Interviewer: The target is a tail assembly chaperone from Rothia: MTKKVAAEPVVDLPEFTELDGHDLLIAPWELKTGQRTRLAGRLNVIRQLSEKHGEDSLEAMDGIADLLDFVSEHYATDPGAWEDWARDKQLDALVTLVGAYMQASGKSQPSSNQR

The starting design is a 94-residue minibinder: DDPNDSPEIKAAKREVRRLQFKVNVATFMLVGAKMVLLNKLEQLRRAGPSAESDRLRRQAIRKYKAQKRHWRGKHDKAFAELMAAKAKLAALLN

This is the structural model for those sequences.
């Protein structure tokens, strides 16, 4: 609950399972520790680029694009379907989908995983 | 995107898209900051209890709070601007 309250400025971020393209990625609640660690590492790179160059910089945007490519390359369940879907998408659509993906990965699908 | 839109409507649509993107990036970074924290806390739990792990845990929480404050500020500003831009577009379309 408090995590949702802290994230309430993101009310315009649709639920992952309601977004176009959501079924092209492995279920976010199934991400393993190593997969989450790799995402966290890439998010840290984006943070560092944003601090150094500004959040609107080409470097920060390149970092975001690299994270999106990483997610699509390693977490797409059907690369051909992903490639067809993504071919004409704008960066904003990918940011929205992967943002929702990361938000959903913080939720446990099994109710016992809060420890 | 509609070729029949007036230049004024086209400009308003571009501004809405620009601001929507800024909101979405800030949201992305907020979610990301939380994910970085949770991953670091998991890593420290695996390393086991120690004075060093306690210190690093406190450091990670402080860094997260700073990042959260920063990106919430960016988000809230961009969101307010987006709402105003959407209202302007709606007025132009009606």

How does it sit?

Designer: Every structure and change in binding here is a prediction, not a measurement. The binder's first helix lies across the target's helices, with F28 among target L43, L67, V95, V98, G99 and M102, and F21, V31 and M35 extending the hydrophobic face. From the second helix, K74 forms a salt bridge with target E55. This design is our reference until another scores above it.

Interviewer: What does F21P/R72V do in the binder?

Designer: Predicted binding is about the same, so the reference stays. F21 touches target M61, L91 and D92, whereas proline meets D56 and M61 in a shifted pose. Binder N24 loses its hydrogen bond to target D92 but gains contact with V95. Position 72, on the second helix, is marginal either way. The gains may offset the losses.

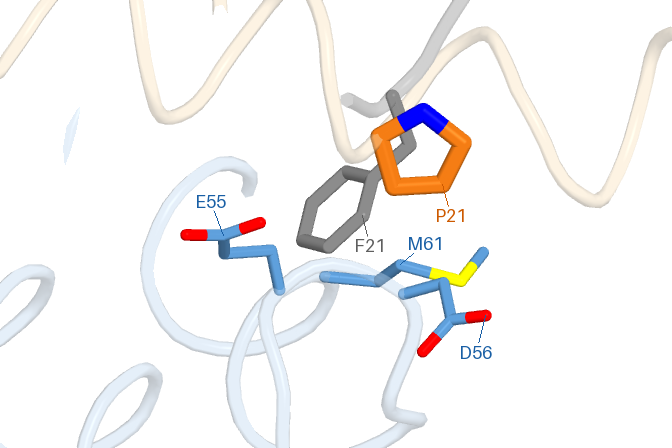
F21P near target E55, D56 and M61, with the old binder laid onto the new pose, the old side chain gray, the new orange and the target's residues blue. Here and below, any dashes link polar atoms that lie close in one sampled model; the description keeps to bonds found in a majority of the models.

Interviewer: And V31I/L38Q, both on the first helix?

Designer: The pair is predicted to improve binding and becomes the reference. V31 touches target M102 and Q103, while isoleucine, a carbon larger, spans V11, G99 and M102. L38 has no consistent partner, but glutamine hydrogen-bonds to target R36. Fuller packing or the polar bond could be responsible, and this design doesn't separate them.

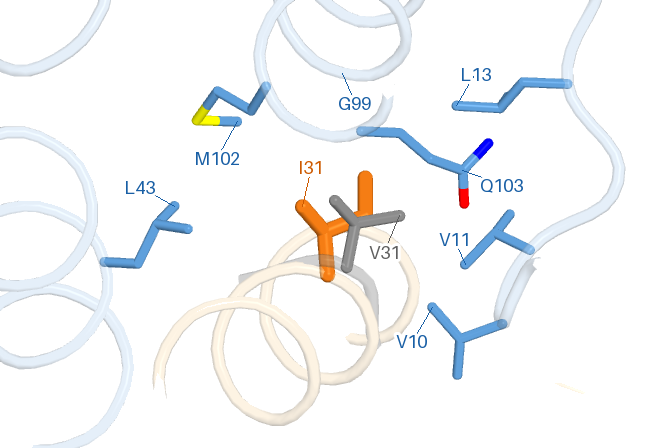
V31I among target V11, G99, M102 and Q103.

Interviewer: How does R18K/F28A fare?

Designer: It is far less likely to bind, by the model, and cannot be placed reliably on the target. In the reference, R18 forms a salt bridge with target D56, and F28 fills the hydrophobic pocket around target L43, I64, L67 and V95. Lysine keeps the charge while alanine removes most of a side chain, so I suspect the emptied pocket.

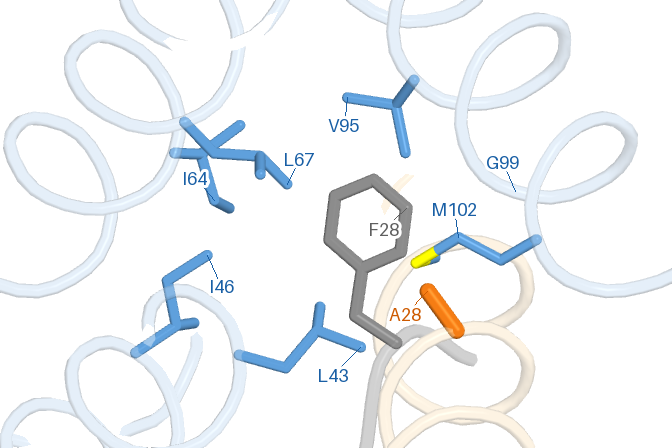
F28A with target L43, I64, L67 and V95.

Interviewer: What about N24K/M35N?

Designer: That is computed to be strongly unfavorable, with no dependable bound arrangement. N24 ordinarily hydrogen-bonds to target D92, and M35 lies against target R36, L39, A40 and M102. A short, polar asparagine may cover that patch poorly, or the long lysine may not fit at 24.

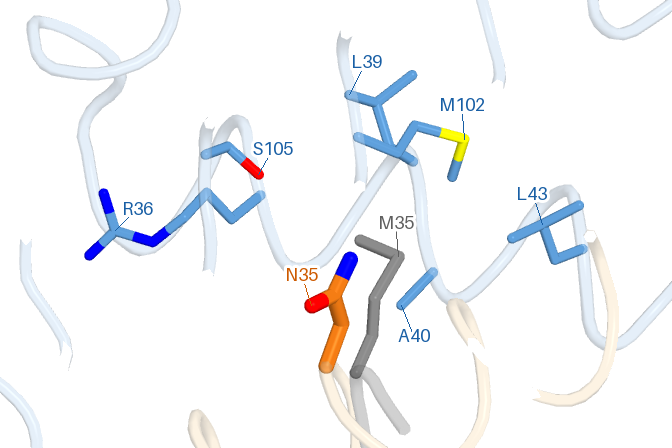
M35N beside target R36, L39, A40 and M102.

Interviewer: What happens with R18H/Q38E?

Designer: It scores below the reference. Histidine still touches target D56 but loses the salt bridge, and binder F21 and K22 lose contact with target E55. At 38, glutamate turns the hydrogen bond with target R36 into a salt bridge. The new charge pair may not repay the lost one, though either replacement could carry the cost.

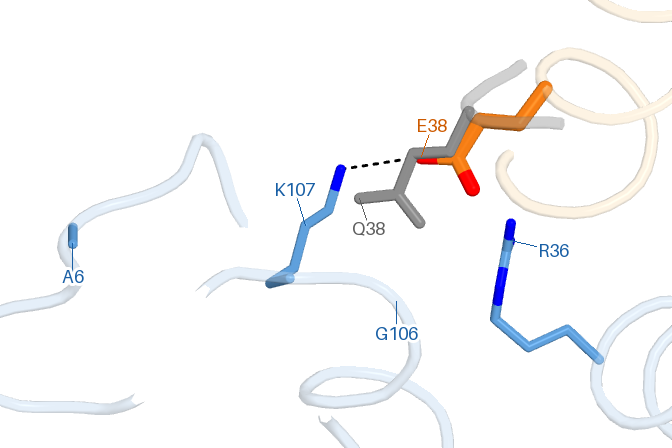
Q38E near target A6 and R36.

Interviewer: And F28D/M35Q?

Designer: This design is expected to reduce affinity sharply, and its placement is uncertain. Both original side chains cover nonpolar surface, including target M102, and both replacements are polar. Burying aspartate's charge among target L43, I64 and L67 would probably be costly, since it gives up water without gaining a partner. Glutamine may add to that.

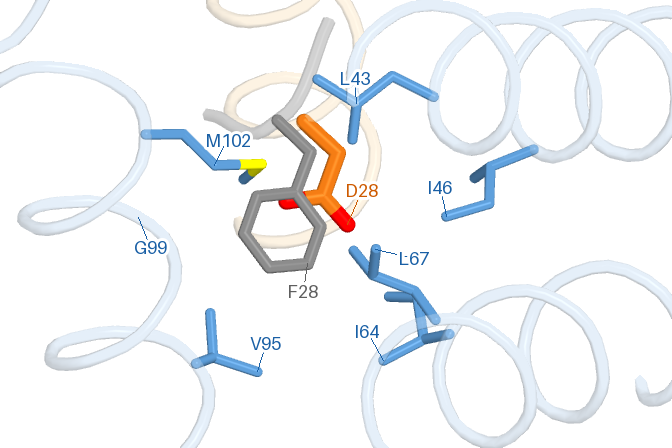
F28D, laid onto the earlier design's pose, among target L43, I64, L67 and M102.

Interviewer: How about F28V/R46H?

Designer: It scores far below the reference, without a trustworthy pose. Binder R46 only grazes target T33, so suspicion falls mainly on position 28. Valine is hydrophobic, but it is short and branches next to the backbone, so it may not reach far enough into the pocket.

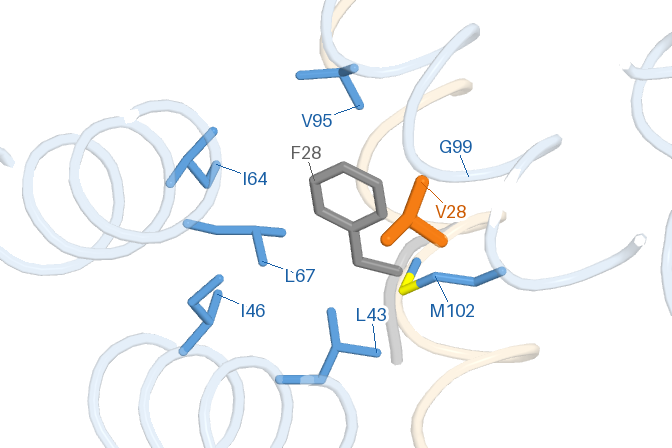
F28V with target L43, I64, L67 and V95.

Interviewer: What does F21Y do alone?

Designer: It is computed to be roughly neutral and isn't kept. In the reference, F21 rests against target E55, D56, A60, M61 and I64, while tyrosine meets M61 and L91. Changing so much with so little effect suggests that those particular ring contacts aren't essential.

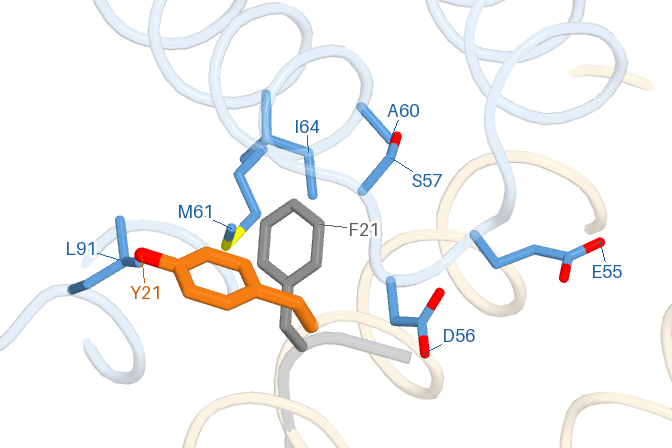
F21Y near target E55, D56, M61 and L91.

Interviewer: And M29I, midway along the first helix?

Designer: That replacement is expected to enhance affinity, and it joins the reference. Methionine touches target I46 and R47, and isoleucine keeps only R47. Elsewhere, binder I31 gains target L43 and binder W71 gains target E51. The less flexible side chain may help the surrounding surface settle against the target.

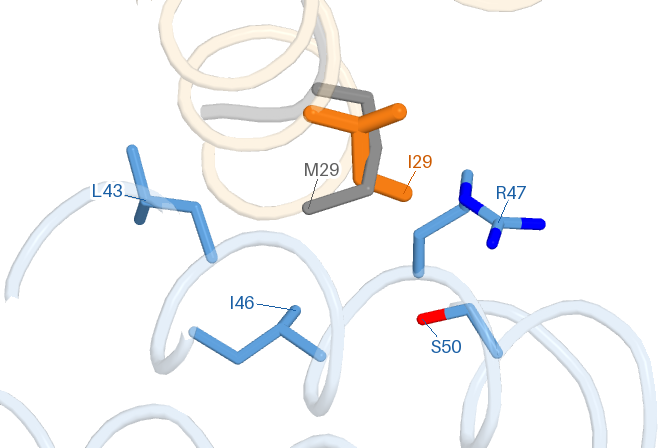
M29I beside target L43, I46, R47 and S50.

Interviewer: What comes of K34Y?

Designer: It is predicted to impair binding. K34 hydrogen-bonds to the backbone of target A6 and E8 and touches A6 and V10, whereas tyrosine retains only V10. Binder Q38, Y64 and K68 also lose contacts with this N-terminal stretch of the target, so the bulky ring may be displacing it.

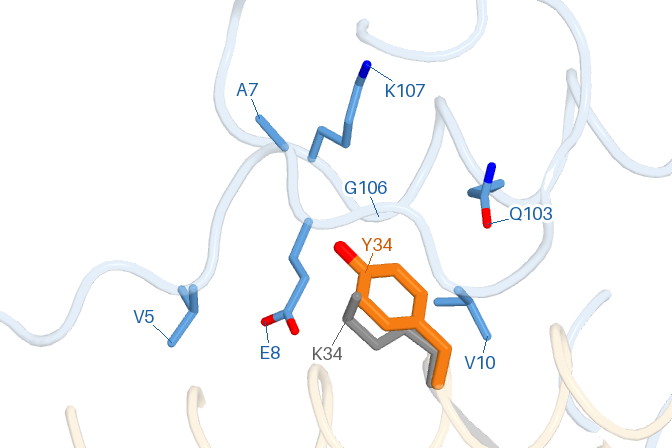
K34Y near target V5, A7, E8 and V10.

Interviewer: And K34V at the same position?

Designer: It scores about level with the reference, which keeps lysine. Valine also gives up the backbone bonds and retains only target V10, but the neighboring contacts survive, and binder K68 gains a salt bridge with target E8. Lysine's bonds therefore seem replaceable, and tyrosine's cost more plausibly comes from the wider disturbance.

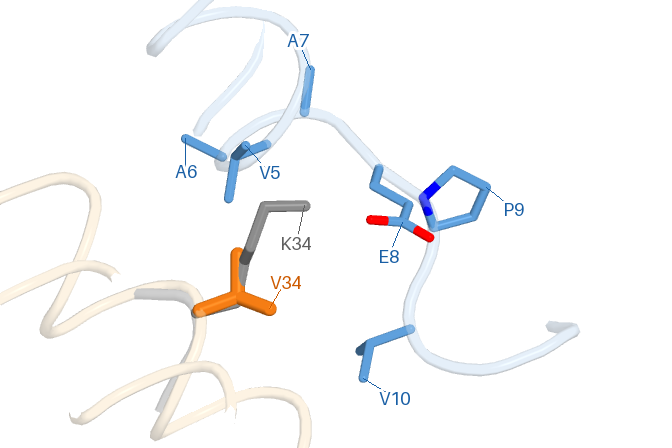
K34V alongside target A6, E8 and V10.

Interviewer: How does V25M/K74R compare?

Designer: By the model, it is much less likely to bind. V25 touches target E55, and methionine adds I46, A60 and I64. Arginine at 74 preserves the salt bridge to target E55 but loses lysine's packing there. These contacts don't explain so large a drop, although crowding at 25 is possible.

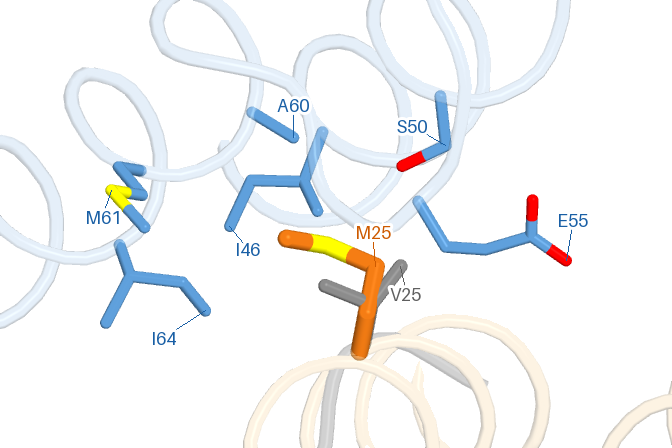
V25M among target I46, E55, A60 and I64.

Interviewer: What about T27W/G32V?

Designer: The pair is predicted to impair binding severely, and no reliable complex emerges. T27 lies against target V11, while G32 just brushes target L43. Both replacements add bulk. Glycine may let the helix approach closely, in which case valine would hold it off, but tryptophan could obstruct it too.

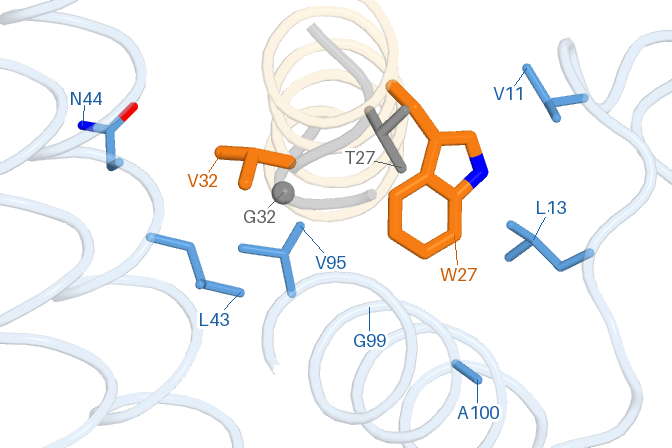
T27W/G32V with target V11, L13, L43 and N44.

Interviewer: And V36A/L37A?

Designer: Expected affinity hardly changes, and the reference stands. Position 36 only skims target A40 with either side chain. Shortening L37 trades contact with target A6 for a faint touch on V5. Binder Q38 loses its bond to the target A6 backbone, while binder K34 gains target V5. Both trimmed side chains appear peripheral.

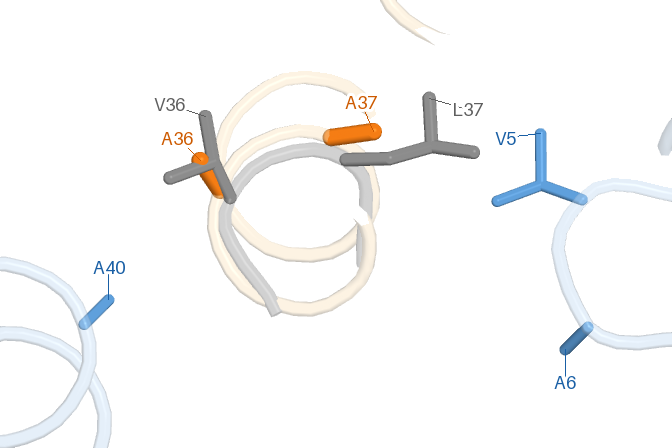
V36A/L37A near target V5, A6 and A40.

Interviewer: What does F21W/V25W give?

Designer: A design that scores far below the reference. W21 leaves the patch around target E55 and M61 for L91 and V95. W25 spreads across target I46, S50, E55, A60 and I64, hydrogen-bonding to S50. Meanwhile, binder R18 loses its salt bridge to target D56, and binder K22 loses target E55 and D56. The large rings may wedge that acidic loop away.

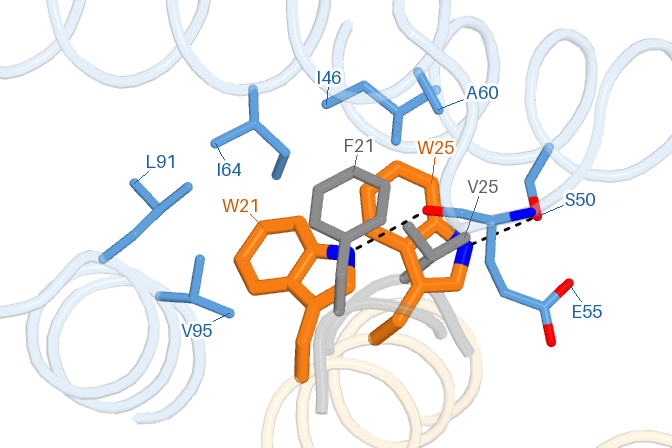
F21W/V25W among target I46, S50, E55, L91 and V95.

Interviewer: How about G32A/K63Y?

Designer: It is computed to be highly unfavorable. Alanine rests against target L43, which glycine hardly reaches, and binder F28 loses target M102. Position 63, on the second helix, has no lasting target contact before or after. I infer that even a methyl group at 32 may be too much, though K63Y isn't ruled out.

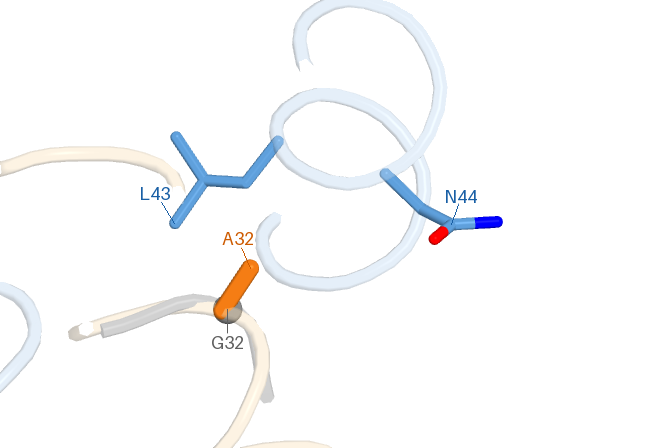
G32A beside target L43 and N44.

Interviewer: And R72H, on the second helix?

Designer: Modelled binding is essentially unchanged, so arginine stays. It has only a glancing contact with target V10, and histidine has no steady one. That fits a position contributing little from the rim.

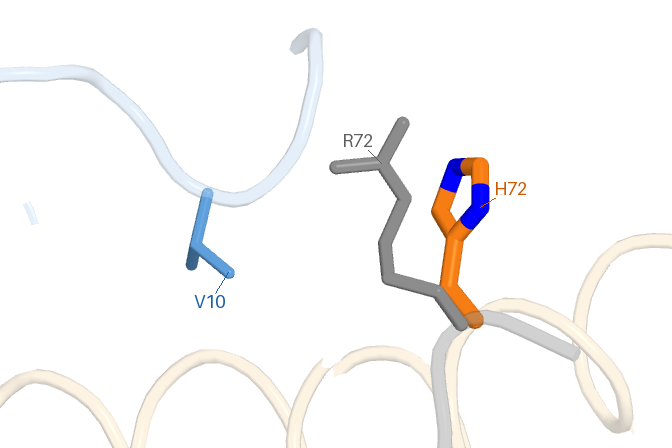
R72H near target V10.

Interviewer: What happens with I31V?

Designer: Restoring valine is expected to reduce affinity, so isoleucine remains. I31 reaches target V11, L43, G99 and M102, but valine keeps only M102. Binder T27 also loses target V11, which binder H75 picks up, and binder N39 loses a hydrogen bond to target R36. This isolates position 31 and suggests that the extra carbon helped in V31I/L38Q.

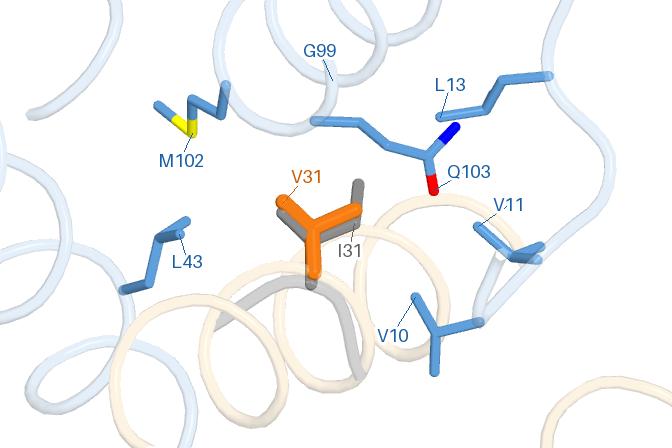
I31V among target V11, L43, G99 and M102.

Interviewer: How does F21N/F28L fare?

Designer: It is more likely to bind, by the model, and becomes the reference. Of F21's partners, asparagine retains only target M61. Leucine holds target L43, I64, L67 and V95 while giving up V98, G99 and M102, and binder I31 gains target Q103. The pocket apparently needs no aromatic ring, and leucine may supply the reach that valine lacks. The contacts don't clearly explain the gain, and neither replacement can be credited alone.

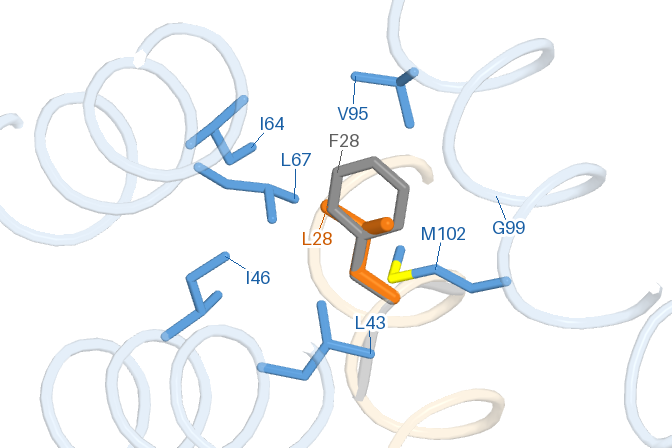
F28L with target L43, I64, L67 and V95.

Interviewer: Which design is best overall?

Designer: That one, which carries F21N/F28L/M29I/V31I/L38Q. It scores far above the start, and its interface is predicted with confidence. Its sequence is: DDPNDSPEIKAAKREVRRLQNKVNVATLILIGAKMVLQNKLEQLRRAGPSAESDRLRRQAIRKYKAQKRHWRGKHDKAFAELMAAKAKLAALLN

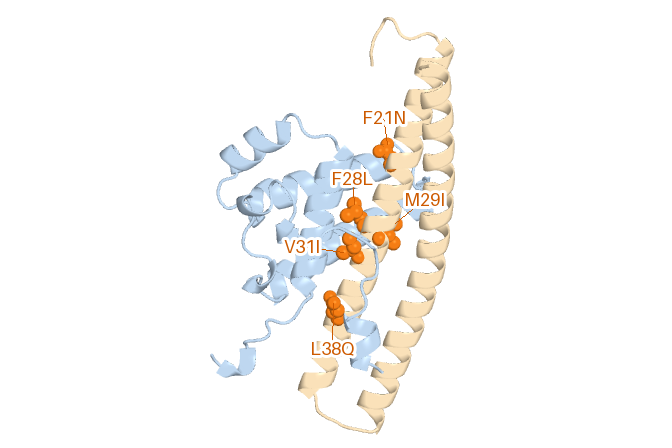
The whole final complex, with the target pale blue, the binder pale orange and the side chains that differ from the start as orange spheres.

Interviewer: So what does this target want from a binder?

Designer: The predictions favor a helix whose hydrophobic side chains are closely matched to the space available. That means leucine or phenylalanine at 28 in the pocket of target L43, I64, L67 and V95, isoleucine at 31 spanning target V11, L43 and G99, and isoleucine at 29 beside target R47. They also favor keeping M35 against target M102, though its replacements never appear alone.

Around that core, binder R18 and K74 supply positive charges for target D56 and E55. Binder position 34 accepts lysine or valine beside the target's N-terminal stretch, 21 accepts several kinds of side chain, and 36, 37 and 72 seem to matter little.

The predictions disfavor tyrosine at 34 and valine at 31. With less certainty, because the evidence comes from paired replacements, they also argue against short or charged residues at 28, polar ones at 35, added bulk at 25 and anything larger than glycine at 32.